# Designing a minibinder for a DUF4123 domain-containing protein

A tryptophan on a loop of the target, a DUF4123 domain-containing protein from Pseudomonadota, meets two helices of a 66-residue minibinder. All structures and outcomes here are computed by a model, and none has been measured.

Target sequence: MRRFSVLDKNAQMELREKFPDLDKLVAVEDTSEYTYMAVSVFDRWLGHDDALKILSDVSEEEQRERDSKFIKFAENLVSNTEILNFTFRGRWHKALPLFRKFTSYTAKVNYLMCTPHNVDSSQFYKVVLPELEAVYFESWDDTNVFYLRNPEKATQIESWANESGLFCLTR

Starting binder: GIIDEEVKEQMRKTGFNSPEDVELAYKFFEEFFRENPEYRKPSKIGWRKAVRYVLRKIREEEEKNQ

Computed backbone of the complex, before any changes:
Amino acid sequence: MRRFSVLDKNAQMELREKFPDLDKLVAVEDTSEYTYMAVSVFDRWLGHDDALKILSDVSEEEQRERDSKFIKFAENLVSNTEILNFTFRGRWHKALPLFRKFTSYTAKVNYLMCTPHNVDSSQFYKVVLPELEAVYFESWDDTNVFYLRNPEKATQIESWANESGLFCLTR
Amino acid sequence: GIIDEEVKEQMRKTGFNSPEDVELAYKFFEEFFRENPEYRKPSKIGWRKAVRYVLRKIREEEEKNQ
């Protein structure tokens, strides 16, 4: 069963206007179109020495506890707002984002709420949240990243993060 | 390349800002994938194992120099 279906051309055009510079976000390049906000299991940005120890010396049980916080957070996203995947299609240097919806609730849950221990060959997810005007990237460092087109909509995201035992960090 | 640029850049987010740290990370990622070819195909579990290996090796290297 396919997990995604491609949205129609009008939706693609609207979403491309709503989410400029997605290629820059994926490449970790600067853009002025977004405000950065992280959602982390840590209540602070880790310094060099802390990151070396805290991210490398974690037990399986502790990692599952950290992962469970993001699963709870993802449950709020899945239940309350539209979530779309995107990829890039087109010629090498003219690739445009291609937005796709999930074909079922089960597909969405399996994509966003599976722990890394249960999902072979999966990549870290990258999604857009059109109603919240936000881009959301999963990461390896127990700290996921939001890119916000409208910082005023961060309040709801922060509420769901705090309910899940996560902290919002800025820089 | 041997190292996913995205993962390398995400390590920089956690305080690995120096060119020296990036070079050490590159070296140890190459070592991990050379010694563990079953993880060359992308997976979250494989990347998590690689990152933990790399962070541990960097910490061990820094402790030897203190």

Mutated positions always belong to the binder. Each candidate is compared with the parent, the best design so far, and replaces it only by ranking higher.

## Helices 1 and 3 around target W140

Problem: T14, on helix 1, only grazes a target patch that includes L46, A51, W140 and D141. Suppose T14→Y is introduced. What happens to binding?

Solution: It likely improves, and this candidate becomes the parent. Y14 nestles against those four residues and target L55, with hydrogen bonds to target D141 and, through its backbone, H48. The ring probably fills space that threonine leaves empty.

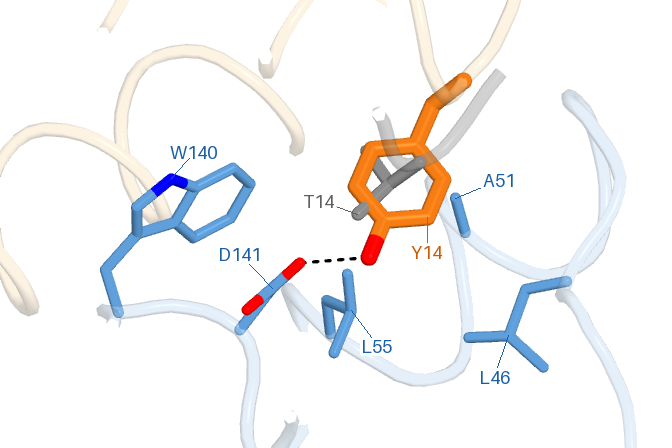
T14→Y beside target L46, A51, L55, W140 and D141, with the old side chain gray, the new one orange and target residues blue. In every panel, a dashed line is a polar contact in that particular model; the text goes by what most predictions agree on, which may be fewer bonds.

Problem: On helix 3, K44 lies against target S121, Q123 and F124 and forms a salt bridge with E138. Binder R48 touches target Q63 and pairs with D67. Is K44→H/R48→E tolerated without loss of affinity?

Solution: No, predicted affinity falls. H44 contacts target T115, P116, Q123 and F124, while E48 meets target W140. Losing both salt bridges is a plausible cause, though neither mutation is isolated.

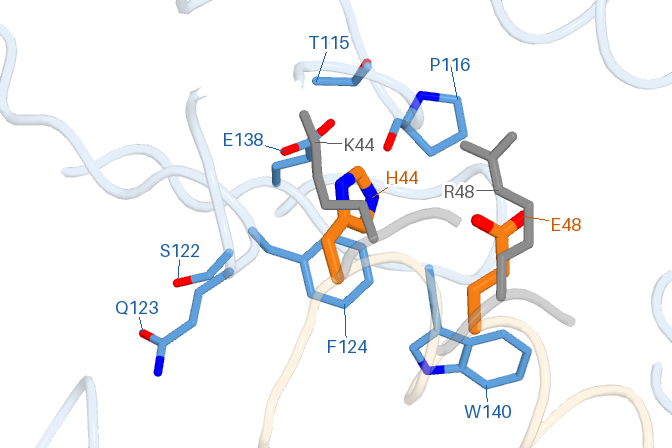
K44→H/R48→E with target T115, P116, S122, Q123, F124, E138 and W140.

Problem: E62, late in helix 3, hydrogen-bonds to target H48 but sits near the like-charged D49. Does E62→Q make the association less stable?

Solution: No, modelled stability is about the same. Q62 only brushes target H48 and L52. Relief from repulsion may offset the lost hydrogen bond.

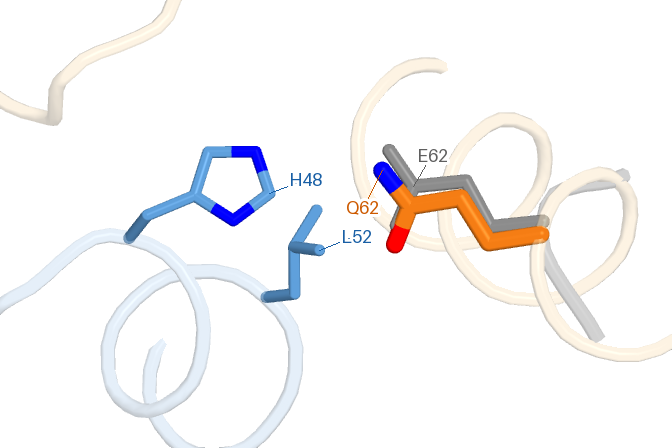
E62→Q with target H48 and L52.

Problem: On helix 3, R59 touches target L52 and pairs with D57, while E62 bonds to target H48. Does R59→K/E62→K tend to improve or spoil binding?

Solution: It is predicted to do neither. The pose shifts: K59 keeps target L52 and pairs with D49, while K62 finds no steady partner. One salt bridge may simply replace another.

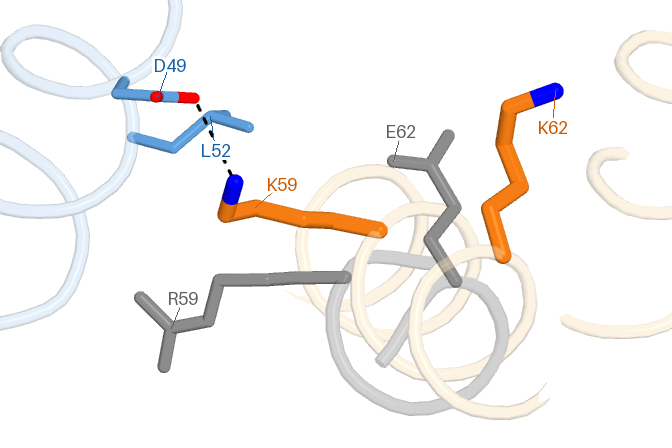
R59→K/E62→K with target D49 and L52, the old binder laid onto the new pose.

Problem: Y14 occupies the patch around target L46 and D141, and R48 pairs with target D67. Does Y14→A/R48→A represent an improvement in binding?

Solution: No, it is a large predicted regression. The binder cannot be placed reliably, so its contacts are unknown. Removing both a ring and a charge probably strips away too much support.

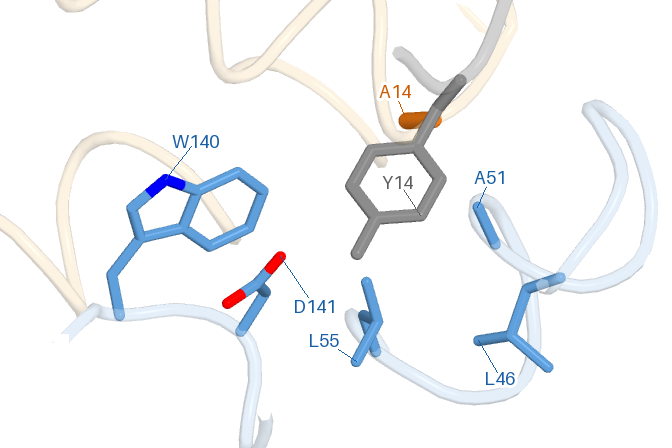
Y14→A laid onto the parent's pose, with target L46, A51, L55, W140 and D141.

## Along helix 3

Problem: I45 rests on target P116. How does I45→Y alter the interaction?

Solution: The computed strength is essentially unaltered. Y45 reaches target H117 as well as P116, but the extra contact apparently adds little.

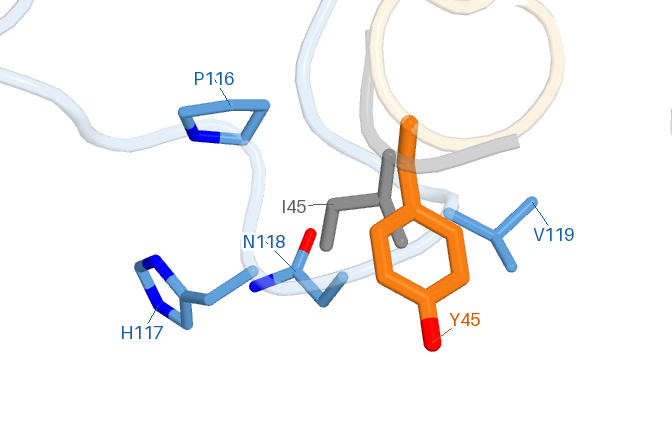
I45→Y with target P116, H117, N118 and V119.

Problem: W47 lies against target F124 and W140. Suppose W47→E is introduced. What happens to binding?

Solution: It likely improves, and the mutation is carried forward. E47 keeps target F124 and gives up W140. Binder R52 gains a hydrogen bond to the backbone of target L55, but that bond also appears in candidates that do not improve. The contacts do not explain this gain.

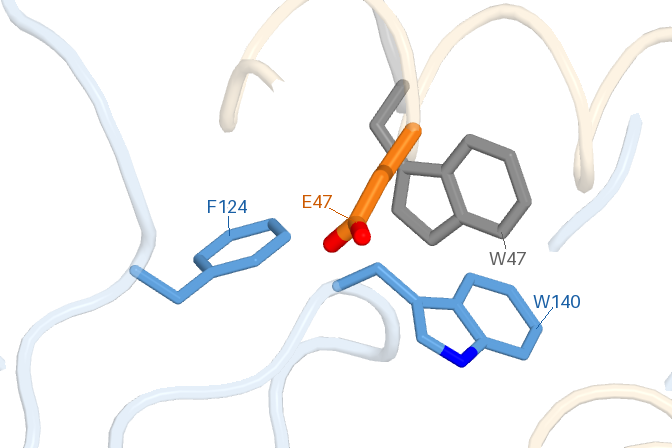
W47→E with target F124 and W140.

Problem: E62 still bonds to target H48, close to D49. Is E62→V tolerated without loss of affinity?

Solution: Yes, predicted affinity is about unchanged. V62 makes no lasting target contact, suggesting that this position contributes little.

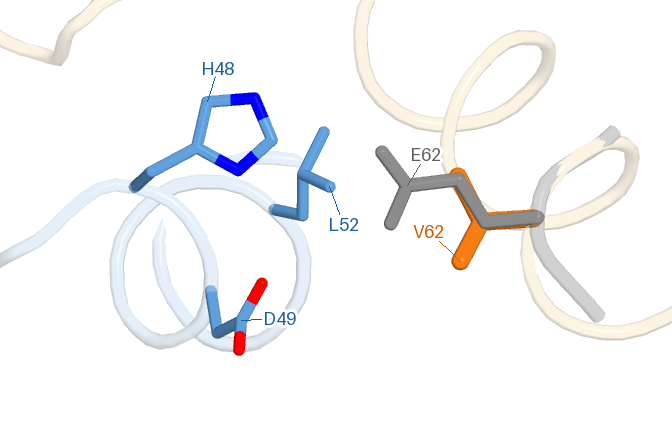
E62→V with target H48, D49 and L52.

## Along helix 1

Problem: Q10 leans on target W140 and hydrogen-bonds to it. Does Q10→Y make the association less stable?

Solution: Yes, the modelled association is less stable. Y10 has no steady hold on the target, perhaps because its rigid ring cannot fit where glutamine sits.

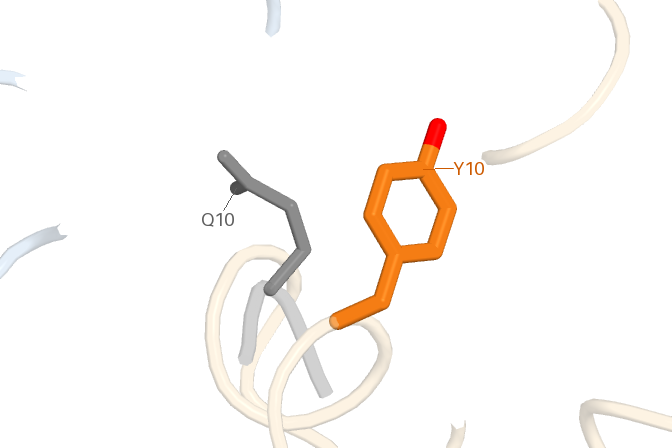
Q10→Y, the old binder laid onto the new pose, with no target residue close enough to draw.

Problem: E9 touches target V28. Does E9→M tend to improve or spoil binding?

Solution: In the model, it seems to do neither. M9 touches the same valine, so the charge here appears dispensable.

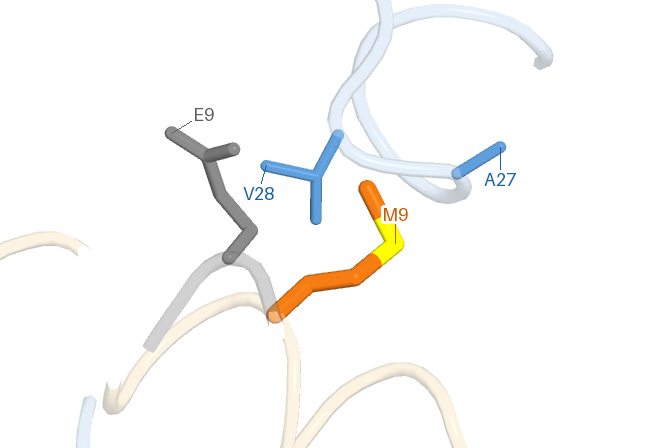
E9→M with target A27 and V28.

Problem: E5, early in helix 1, has no regular target partner, while Q10 bonds to target W140. Does E5→R/Q10→L represent an improvement in binding?

Solution: Yes, a large predicted improvement, and both mutations join the parent. R5 meets target A27, and L10 rests on target W140. Binder K8 gains contact with target V28, while binder R12 reaches target Y36 and forms a salt bridge with D30. Leucine may suit the tryptophan's nonpolar face, and arginine the acidic stretch around target E29 and D30, but their contributions cannot be separated.

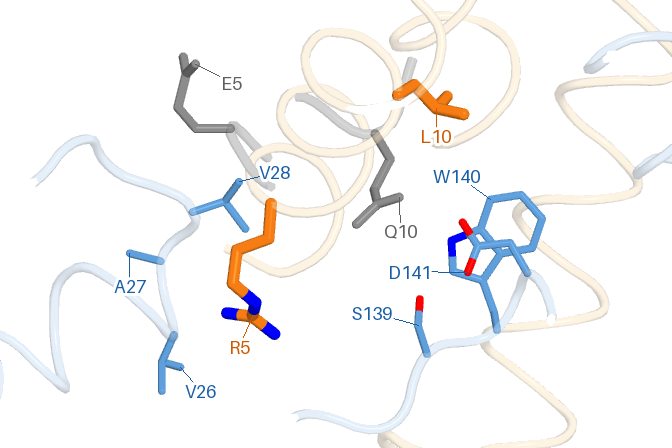
E5→R/Q10→L with target V26, A27, V28, S139, W140 and D141.

Problem: Y14 contacts target L46, A51 and L55 and hydrogen-bonds to D141 and the H48 backbone. How does Y14→L alter the interaction?

Solution: The interaction is predicted to diminish. L14 keeps the backbone bond and touches target A51, L55 and W140, but loses L46 and D141. Binder K44 also loses contacts. Nonpolar bulk alone seems unable to replace tyrosine's reach and hydroxyl group.

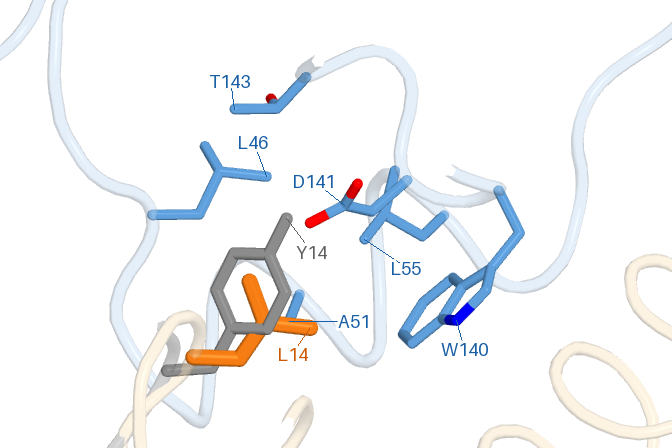
Y14→L with target L46, A51, L55, W140, D141 and T143.

## Across the two-helix face

Problem: Y14 sits against target L46 and D141. K44 pairs with target E138, bonds to the backbones of C114 and S122, and touches P116, Q123 and F124. Suppose Y14→S/K44→Y is introduced. What happens to binding?

Solution: It is expected to weaken greatly. S14 retains only the backbone bond to target H48. Y44 still touches target P116, Q123 and F124, but lacks lysine's salt bridge and hydrogen bonds. Both losses may contribute.

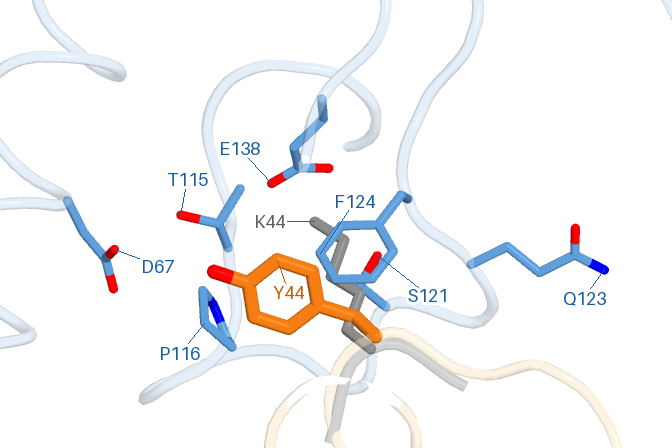
K44→Y with target D67, T115, P116, S121, Q123, F124 and E138.

Problem: V51, midway along helix 3, touches target W140. Is V51→Y tolerated without loss of affinity?

Solution: Yes, computed affinity stays about level. Y51 keeps that contact, so there seems to be room for a ring but no reward for it.

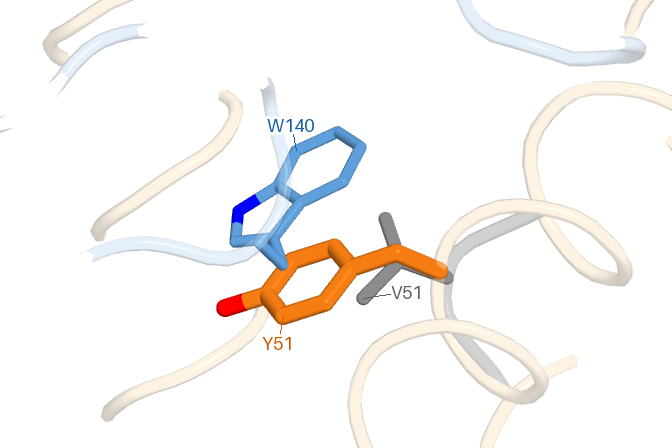
V51→Y with target W140.

Problem: I45 now lies against target P116 and D120. Does I45→E make the association less stable?

Solution: No, predicted stability is much the same. E45 holds neither contact, which suggests that both are expendable.

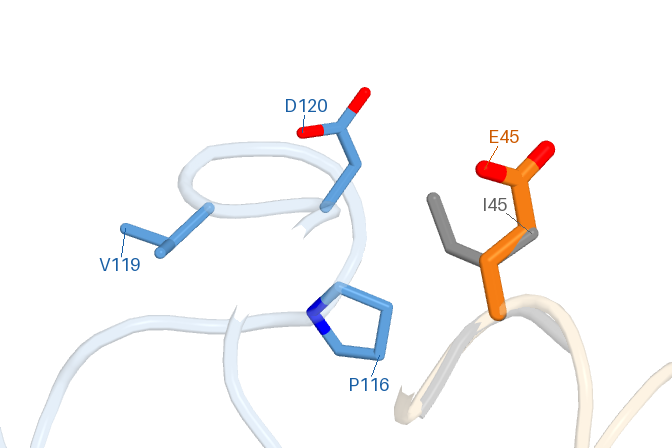
I45→E with target P116, V119 and D120.

Problem: On helix 1, E9 now skims target V28, S139 and W140. K13 touches target W45, pairs with D141 and hydrogen-bonds to S139, T143 and R171. Does E9→F/K13→R tend to improve or spoil binding?

Solution: Neither, according to the prediction. F9 settles against target W140 and D141, while R13 bonds to target Y36. These contacts may compensate for the lost lysine network.

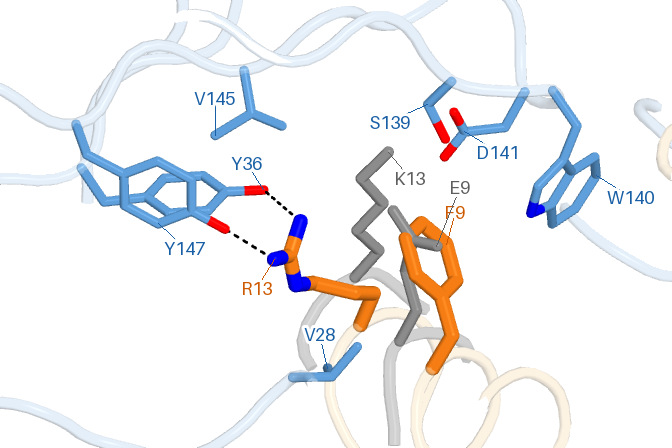
E9→F/K13→R with target V28, Y36, S139, W140, D141, V145 and Y147.

Problem: E62 remains near the negative charge of target D49. Does E62→D represent an improvement in binding?

Solution: No, predicted binding is neither better nor worse. D62 makes only glancing contact with target H48 and L52, consistent with a peripheral role.

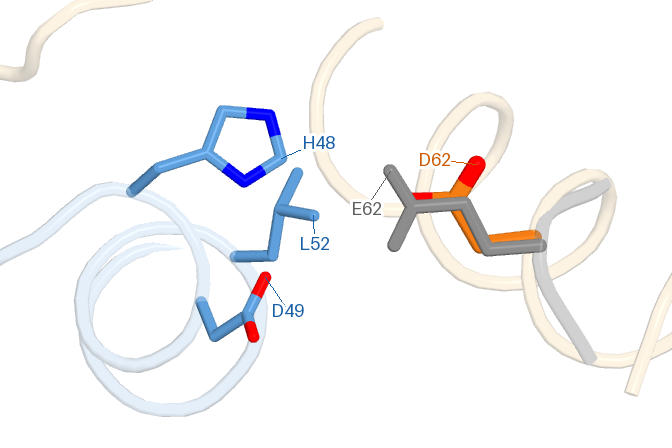
E62→D with target H48, D49 and L52.

## The whole interface

The best design carries E5→R/Q10→L/T14→Y/W47→E. It ranks far above the start, with a confidently predicted interface.

Final binder: GIIDREVKELMRKYGFNSPEDVELAYKFFEEFFRENPEYRKPSKIGERKAVRYVLRKIREEEEKNQ

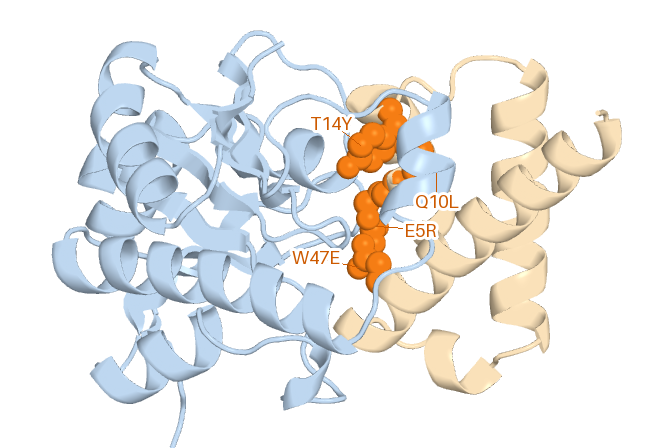
The final complex, with the target pale blue, the binder pale orange and side chains that differ from the start as orange spheres.

On binder helix 1, the predictions favor tyrosine at 14, spanning target L46, A51 and L55 and bonding to D141. They also favor arginine at 5 together with leucine at 10, the latter against target W140. On helix 3, they prefer glutamate to tryptophan at 47, for unclear reasons. They favor keeping K44 and R48 positive, paired in the final model with target E138 and D142 respectively, although that evidence comes only from double mutations.

Binder positions 9, 45, 51 and 62 accept the replacements tried, as do 13 and 59 in paired mutations that preserve their positive charge. The predictions argue against a smaller residue at 14, tyrosine at 10, and removing the positive charges at 44 and 48.